Reshaping a nanobody against pyrimidine/purine nucleoside phosphorylase

The starting design was a 125-residue nanobody that laid its CDR2 and CDR3 loops against a strand-rich surface of pyrimidine/purine nucleoside phosphorylase. All structures and effects of swaps were inferred by computation, not measured.

Target: MSQFENVTIIKKANVYYDGKVTSRSILFQDGSKKTLGILMPGQYDFGTDEKEIMEILDGELLVKLPGQEVWSEIKGGQSFEVPAKSRFQMDVKKISDYCCSYIQNS

Starting binder: QVQLVESGGGVVQPGRSLRLSCAASGSSFLINEMGWYRQAPGKQRELVASINHDFRIPNYADSVKGRFTISRDNSKNTMYLQMNSLKPEDTAVYYCYATVYVIDSSGLVEEYDYWGQGTQVTVSS

Modelled complex:
């Protein structure tokens, strides 16, 4: 789907890495959360609380997932999962548009 | 309503360590960010460290970088500040804070800051 319906959008942006990573939080009626944001070119280290699904709507980056020795190439239209309670790294090559889903396991 | 309870403050000699804890409790809230501020007598309250919920990106004041580490234990809804190599300049009341989103009955989202009562940290010989 290219759109969300019946959601609450938190107006104030989340800003990380001096503005190189941004998002806005989207709250769904079922209590779930997603974020929509922009990754500027650069290198980043992120941690997870919940399991996350990173959907790259447009752009190009490399990701190093927990427990992997190699970087995987991700382009617009692709996605990847990150386990809960872990860390992952991204090397963003082009401005990337993303949706992050926070997945509750209980 | 969100309630924050700090613990772990005390009196220590320079060069020693302390670990502060902040337990969050309450209902119907989404935590956006948690962190620590401190206030020494006669000074303004200043940010020490924070960590966001989403990507868990820590942020530190320059004066504590490399000495303090912020972390969270998701299973206990608890945040920690590990304070190493303490200096007399670190003497202050340390306050836990959290920024949360609360959805009211009409569907409006409000952002609120909640603060703990503070815990005294004293570094002296």
């Amino acid at each position: 789907m290219s759109q969300f319906e019946n959601v609450t959008i938190i107006k104030k942006a989340n800003v990380y890495y001096d503005g190189k990573v941004t998002s806005r939080s989207i709250l769904f009626q079922d209590g779930s959360k997603k974020t929509l944001g922009i990754l500027m070119p650069g290198q980043y280290d992120f941690g997870t609380d919940e399991k996350e699904i990173m959907e790259i709507l447009d752009g190009e980056l490399l990701v190093k997932l927990p427990g992997q020795e190699v970087w995987s190439e991700i382009k617009g239209g692709q996605s990847f999962e990150v386990p809960a309670k872990s860390r992952f790294q991204m090397d963003v090559k082009k401005i990337s548009d993303y949706c992050c889903s926070y997945i509750q396991n209980s | 309503q969100v309630q924050l309870v700090e613990s772990g403050g005390g009196v220590v000699q320079p060069g020693r360590s302390l670990r502060l804890s902040c337990a969050a409790s309450g209902s119907s809230f989404l935590i956006n960010e948690m962190g620590w501020y401190r206030q020494a007598p006669g000074k303004q309250r200043e940010l020490v460290a924070s960590i966001n919920h989403d990507f868990r990106i820590p942020n530190y004041a320059d004066s504590v970088k490399g000495r303090f580490t912020i972390s969270r234990d998701n299973s206990k809804n608890t945040m920690y500040l590990q304070m190493n190599s303490l200096k007399p300049e670190d003497t202050a009341v340390y306050y836990c804070y959290a920024t949360v989103y609360v959805i009211d009955s009409s569907g409006l989202v409000e952002e609120y800051d909640y603060w703990g009562q503070g815990t005294q940290v004293t570094v002296s010989s």

Numbering runs sequentially along each chain, not by an antibody scheme. In CDR2, Asp54 formed a salt bridge with target Lys33, while Phe55 and Ile57 lay against target Tyr16 and Phe46. CDR3 reached target Thr8, Ile10 and Leu27. Each step modified the best design so far, called the current lead.

Step 1 made the swap Tyr101→Arg in CDR3, where the tyrosine had rested on target Ile10. When it was introduced, the predicted complex was far weaker. No reliable binding arrangement emerged, perhaps because a flexible, charged chain replaced a ring suited to that nonpolar neighbour.

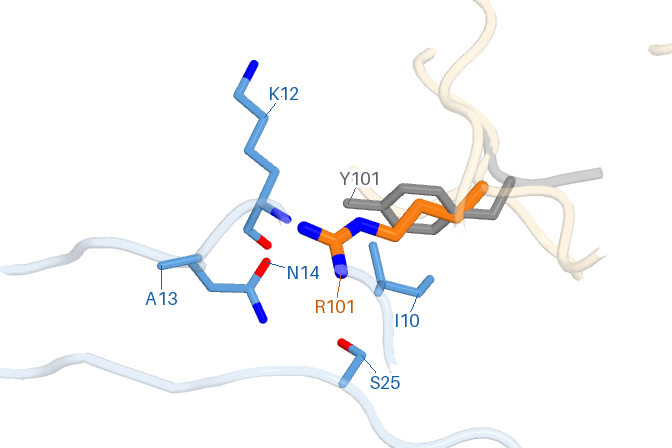
Tyr101→Arg overlaid on the earlier pose, with the old side chain gray, the new one orange, and target residues including Ile10 and Lys12 blue. These views use one predicted model apiece and draw its polar contacts as dashes; the text goes by what most predictions agree on, which may be fewer bonds.

Step 2 tried Arg56→Leu in CDR2, where arginine had lain along target Gly47, Thr48 and Asp49. The swap was computed to stabilize binding and was kept. Leucine preserved those contacts and made a backbone hydrogen bond to target Arg87, while binder Asp73 gained a salt bridge to target Lys85. Removing a positive charge near Arg87 may have helped.

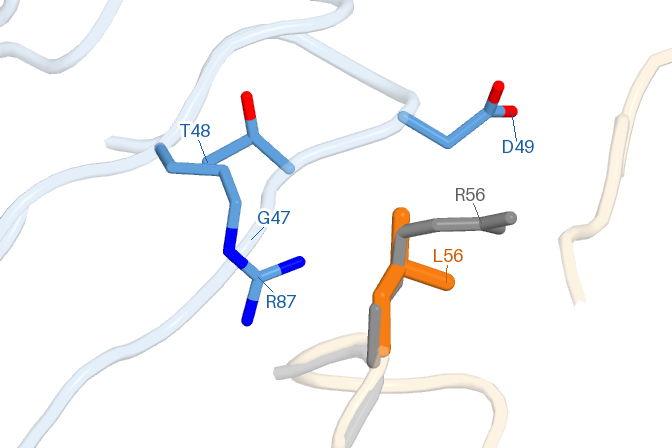
Arg56→Leu beside target Gly47, Thr48, Asp49 and Arg87.

Step 3, Asp54→Pro, replaced the residue that paired with target Lys33 and touched Tyr102. Predicted target engagement fell sharply relative to the current lead. The binder had no dependable placement, plausibly because proline removed the carboxylate and constrained the loop.

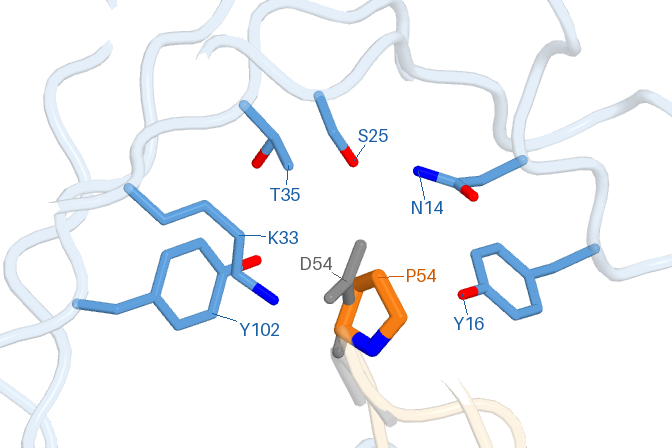
Asp54→Pro near target Tyr16, Lys33 and Tyr102.

Step 4, Glu111→Asn, altered a CDR3 residue salt-bridged to target Lys12. The binder bearing it was predicted to stick far worse than the current lead. Its position became uncertain, and the missing charge pair alone may not explain so large a loss.

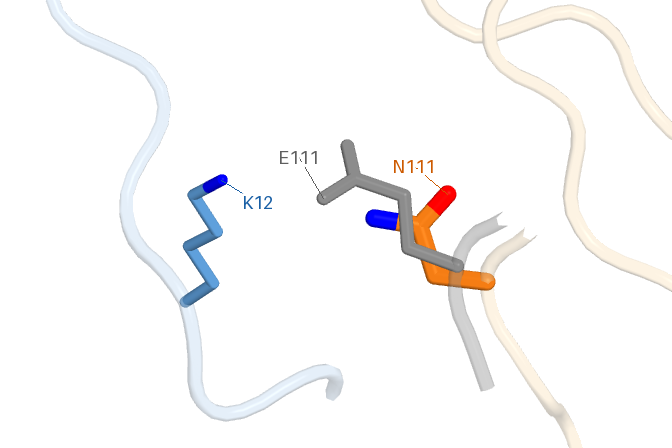
Glu111→Asn overlaid on the earlier pose near target Lys12.

Step 5 combined Leu30→Phe, at a CDR1 contact with target Leu27, and Asp54→Thr, at the bridge to target Lys33. With these swaps, the modelled interaction was undermined. Phe30 leaned on target Lys33, and Thr54 hydrogen-bonded to target Tyr16. Losing the carboxylate may have outweighed these gains, though neither swap was tested alone.

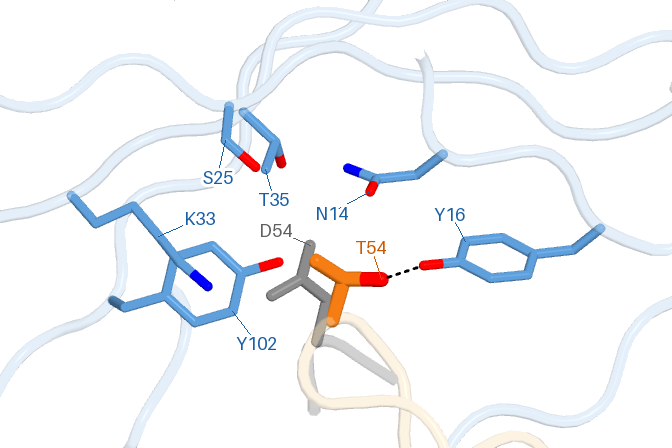
Asp54→Thr among target Tyr16, Lys33 and Tyr102.

Step 6 introduced Leu56→Gly, Thr99→Asp and Leu108→Asp. Only Leu56 had held steady contacts, with target Gly47 to Asp49 and Arg87. The predicted complex was about as tight as before, and the current lead stayed. Gly56 merely grazed the target and neither aspartate engaged it, suggesting that leucine's bulk was dispensable.

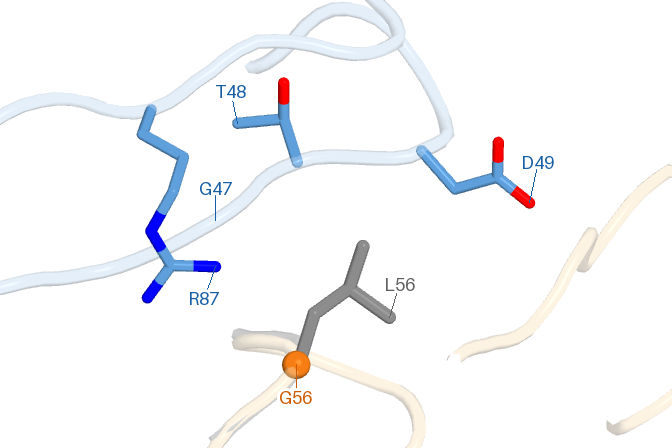
Leu56→Gly beside target Gly47 and Arg87.

Step 7, Asp54→Glu, lengthened the acid facing target Lys33 and Tyr102 by one carbon. The computed verdict was stronger binding, and the swap was carried forward. Glu54 traded the salt bridge for hydrogen bonds to target Tyr16, Ser23, Thr35 and Tyr98, while binder Phe55 gained contact with target Phe88. The extra reach probably let the carboxylate meet this cluster of hydroxyl groups.

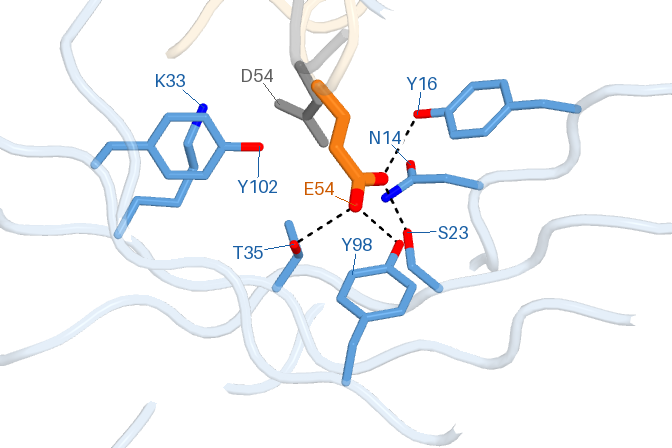
Asp54→Glu among target Tyr16, Ser23, Thr35 and Tyr98.

Step 8 joined Asn52→Ala, Val109→Gly and Tyr112→Leu. Asn52 had touched target Tyr16, Val109 had touched target Ile10, and Tyr112 had no lasting partner. Predicted engagement improved, and all three entered the current lead. Ala52 kept its contact, Gly109 only skimmed the surface, and Leu112 stayed clear. New hydrogen bonds linked binder His53 to target Glu50 and binder Tyr101 to target Ser25, although the bridge to target Lys12 was lost. Smaller side chains may have let the loops settle, but no single swap could be credited.

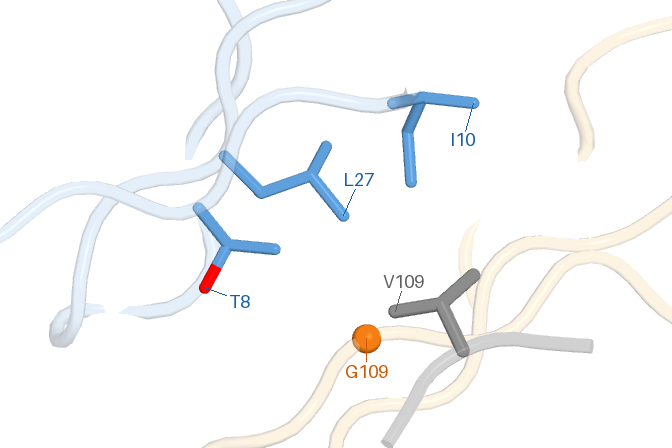
Val109→Gly near target Thr8, Ile10 and Leu27.

Step 9 tried Ile57→Phe, where isoleucine nestled against target Tyr16, Tyr17 and Phe46. This binder was expected to hold less well than the current lead. Phe57 kept the same neighbours, but binder Ala52 lost contact with target Tyr16, as did binder Tyr101 with target Lys33. The larger ring may have disturbed the surrounding fit.

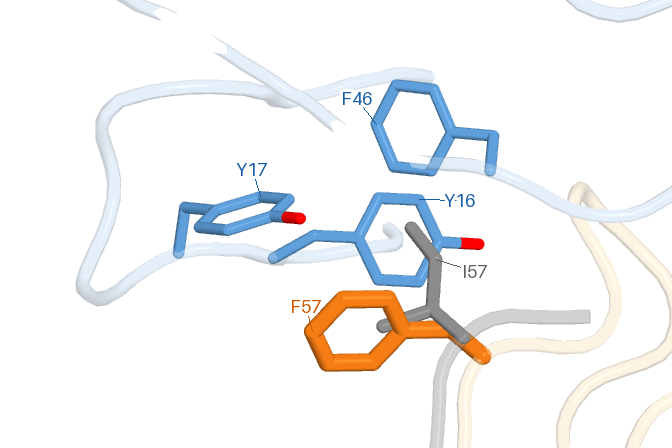
Ile57→Phe against target Tyr16, Tyr17 and Phe46.

Step 10 combined Asn32→Ile, Leu56→Ile and Tyr101→His. Asn32 had only brushed the target, Leu56 lay on target Gly47 and Thr48, and Tyr101 spanned target Ile10, Ser25, Leu27 and Lys33. Together, the swaps severely undermined the predicted interaction. No trustworthy arrangement remained, with the loss of the well-connected tyrosine one possible cause.

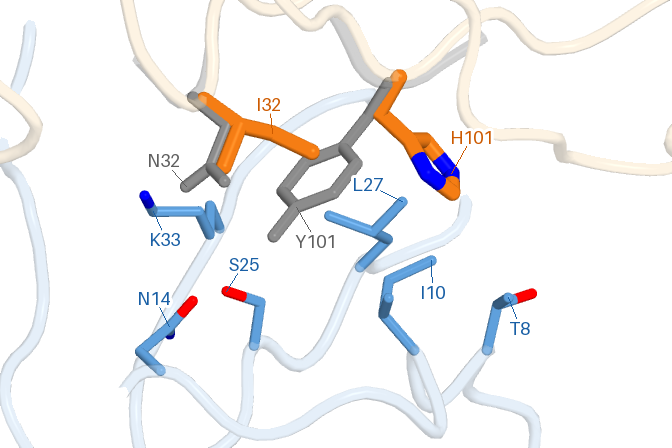
Tyr101→His and Asn32→Ile overlaid on the earlier pose near target Ile10, Ser25 and Lys33.

Step 11 paired Phe55→Ser with Gly107→Pro. Phe55 had sat among target Phe46, Glu52, Met54, Phe88 and Tyr98, and the Gly107 backbone had hydrogen-bonded to target Thr8. When both were introduced, the modelled complex was much weaker and poorly defined. Serine probably could not fill the largely hydrophobic pocket, though proline may also have distorted CDR3.

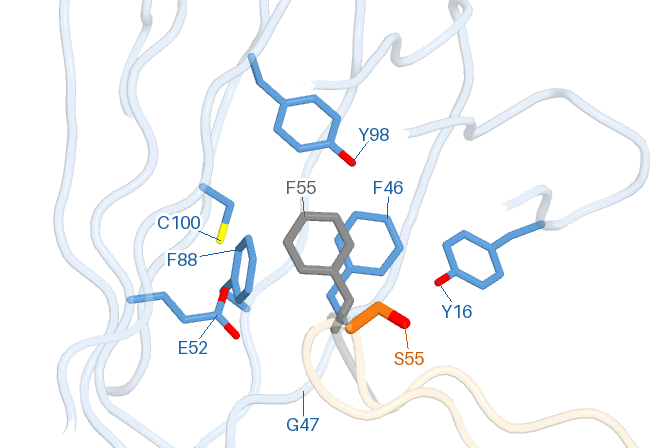
Phe55→Ser overlaid on the earlier pose among target Phe46, Phe88 and Tyr98.

Step 12 made Ala52→Pro, beside target Tyr16, and Glu111→Leu, at a now glancing contact with target Lys12. The pair was computed to destabilize binding. Pro52 still met target Tyr16 and Leu111 reached target Ile10, but the binder shifted, possibly because proline reshaped CDR2.

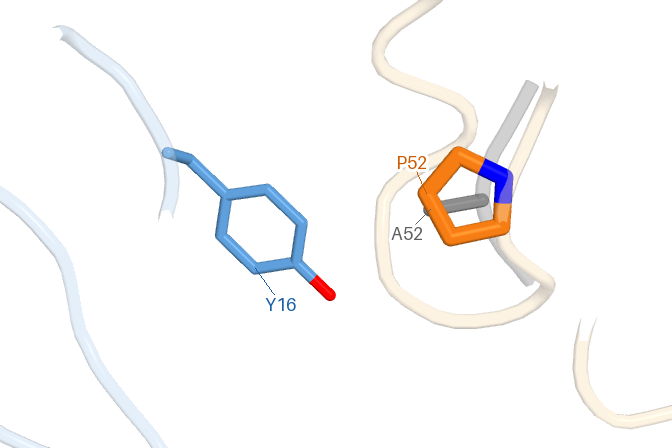
Ala52→Pro beside target Tyr16.

Step 13 brought Phe55→Tyr in the hydrophobic pocket, Ile57→Met beside target Tyr17, and Tyr101→Phe at the hydrogen bond to target Ser25. Predicted engagement was greatly reduced, with no clear placement. Burying a hydroxyl at position 55 or removing one at 101 could have been costly, but the three effects were inseparable.

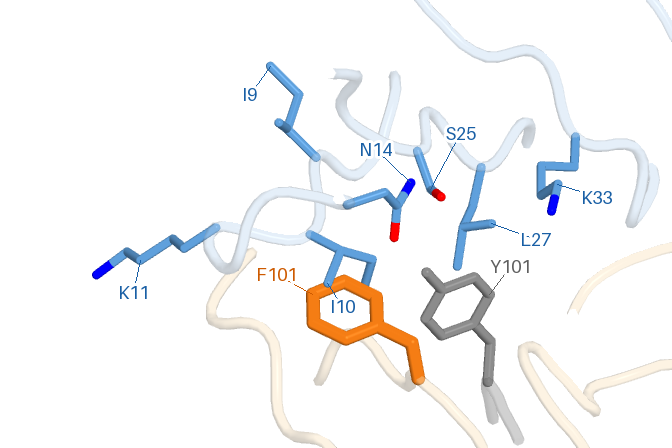
Tyr101→Phe overlaid on the earlier pose near target Ile10, Ser25 and Leu27.

Step 14 combined Leu30→Lys, Leu56→Ser and Gly109→Met. Leu56 had covered target Gly47 and Thr48, while Leu30 grazed target Lys33 and Gly109 grazed target Ile10. The resulting binder was predicted to stick much worse and could not be placed reliably. Repulsion between lysines or crowding by methionine may have contributed.

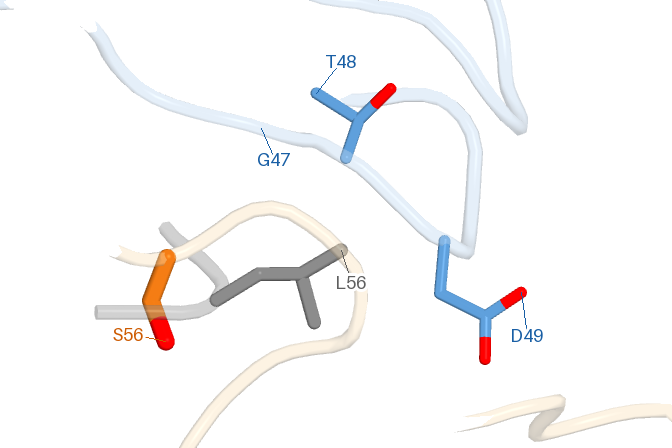
Leu56→Ser overlaid on the earlier pose beside target Gly47, Thr48 and Asp49.

Step 15 paired Glu54→Lys with Tyr101→Phe, replacing the partners of the target's hydroxyl cluster and Ser25, respectively. Owing to these swaps, the computed interaction was greatly weakened. No convincing complex formed, plausibly because neither newcomer could reproduce its predecessor's hydrogen bonds.

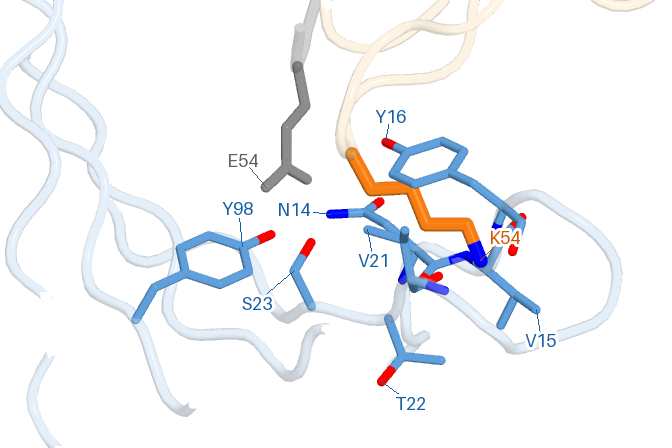
Glu54→Lys overlaid on the earlier pose near target Tyr16, Ser23 and Tyr98.

Step 16 tried Leu56→Pro at the contact with target Gly47 and Thr48. With proline in place, the predicted complex was far weaker and its geometry uncertain. Proline may have bent the loop where neighbouring Phe55 hydrogen-bonded, backbone to backbone, with target Gly47.

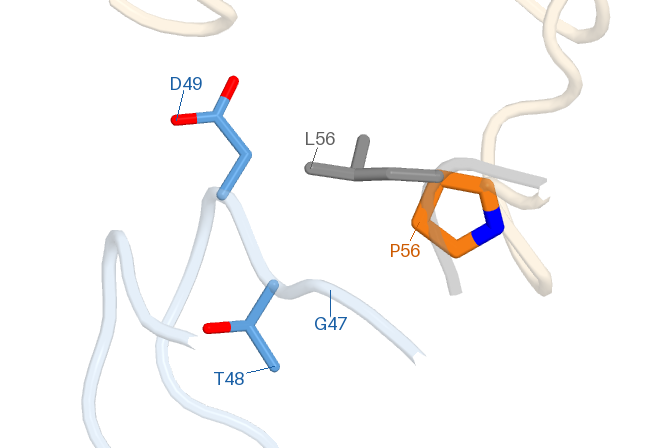
Leu56→Pro overlaid on the earlier pose beside target Gly47 and Thr48.

Step 17 introduced Leu30→Ile, Tyr101→Val and Ile103→Tyr. All three old residues had touched target Leu27, Leu30 only lightly. The set was computed to be strongly destabilizing and left no dependable contacts to inspect. Valine was probably too short to replace the tyrosine, though the other swaps may have contributed.

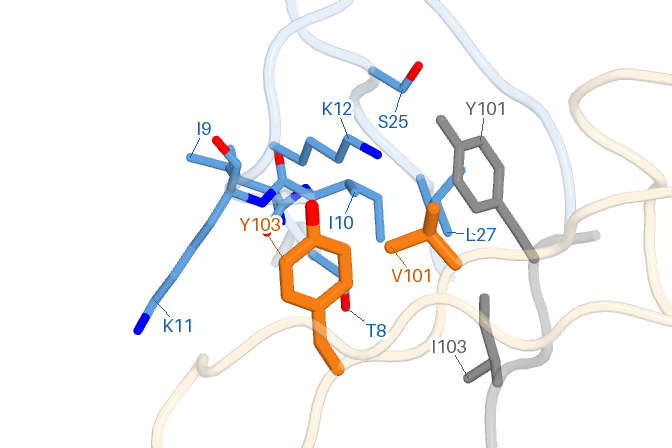
Tyr101→Val and Ile103→Tyr overlaid on the earlier pose near target Ile10, Ser25 and Leu27.

Step 18 paired Gly107→Val, at the backbone hydrogen bond to target Thr8, with Glu111→Val, at the faint contact with target Lys12. Predicted engagement improved, and both were kept. Val107 had no steady partner, but Val111 rested on target Ile10, and binder Leu108 replaced Ile103 against target Leu27. Better nonpolar packing across CDR3 was a likely reason, although neither swap was isolated.

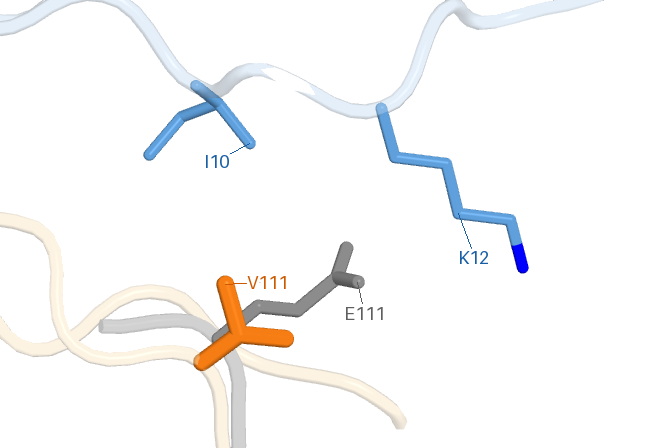
Glu111→Val near target Ile10 and Lys12.

Step 19 combined Leu56→Arg, over target Gly47 and Thr48, with Gly109→Lys, where glycine skimmed target Thr8, Ile10 and Leu27. This binder was expected to stick worse than the current lead. Arg56 formed a salt bridge with target Asp49 but approached target Arg87, while Lys109 found no stable partner. Repulsion between the arginines would agree with step 2, though the lysine may also have mattered.

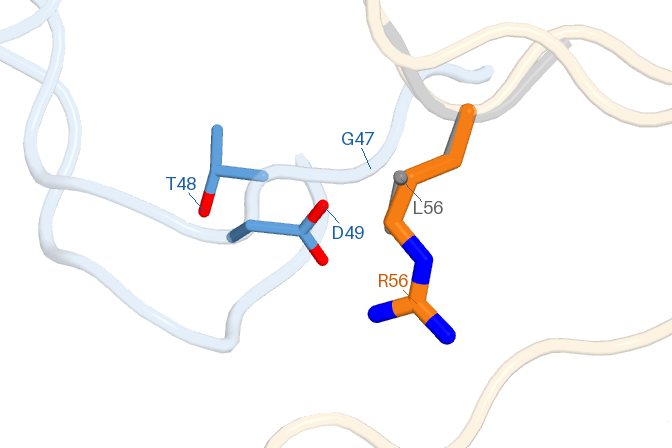
Leu56→Arg beside target Gly47, Thr48 and Asp49.

The best design came from step 18 and was predicted to bind far better than the start, with a confidently modelled interface. It carried Asn52→Ala, Asp54→Glu, Arg56→Leu, Gly107→Val, Val109→Gly, Glu111→Val and Tyr112→Leu.

Final binder: QVQLVESGGGVVQPGRSLRLSCAASGSSFLINEMGWYRQAPGKQRELVASIAHEFLIPNYADSVKGRFTISRDNSKNTMYLQMNSLKPEDTAVYYCYATVYVIDSSVLGEVLDYWGQGTQVTVSS

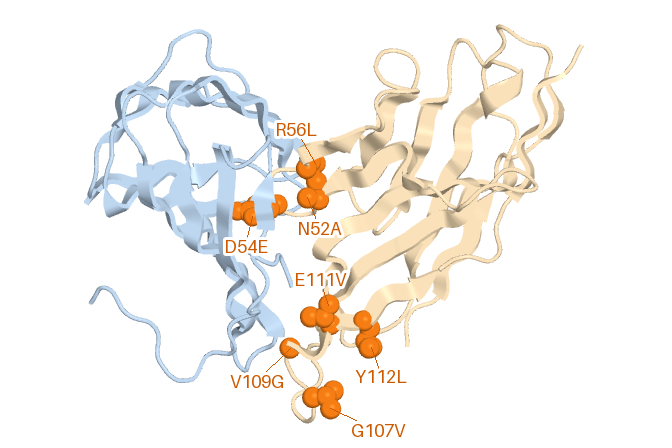
The whole final complex, with the target pale blue, the binder pale orange, and side chains that differ from the start as orange spheres.

The predictions favored an interface anchored by CDR2. Glutamate at binder position 54 reached the target's hydroxyl cluster, and phenylalanine at 55 filled the pocket around target Phe46, Met54, Phe88 and Tyr98. An uncharged residue such as leucine suited 56, and isoleucine suited 57 better than phenylalanine. In CDR3, the predictions favored nonpolar cover for target Ile10 and Leu27, together with tyrosine at 101, whose ring supplied packing and whose hydroxyl could hydrogen-bond. Every variant lacking that tyrosine fared far worse, although most carried other swaps. The clearest things to avoid were proline at 54 or 56 and arginine at 56, while combined swaps also cautioned against giving up the acid at 54 or putting a polar group at 55.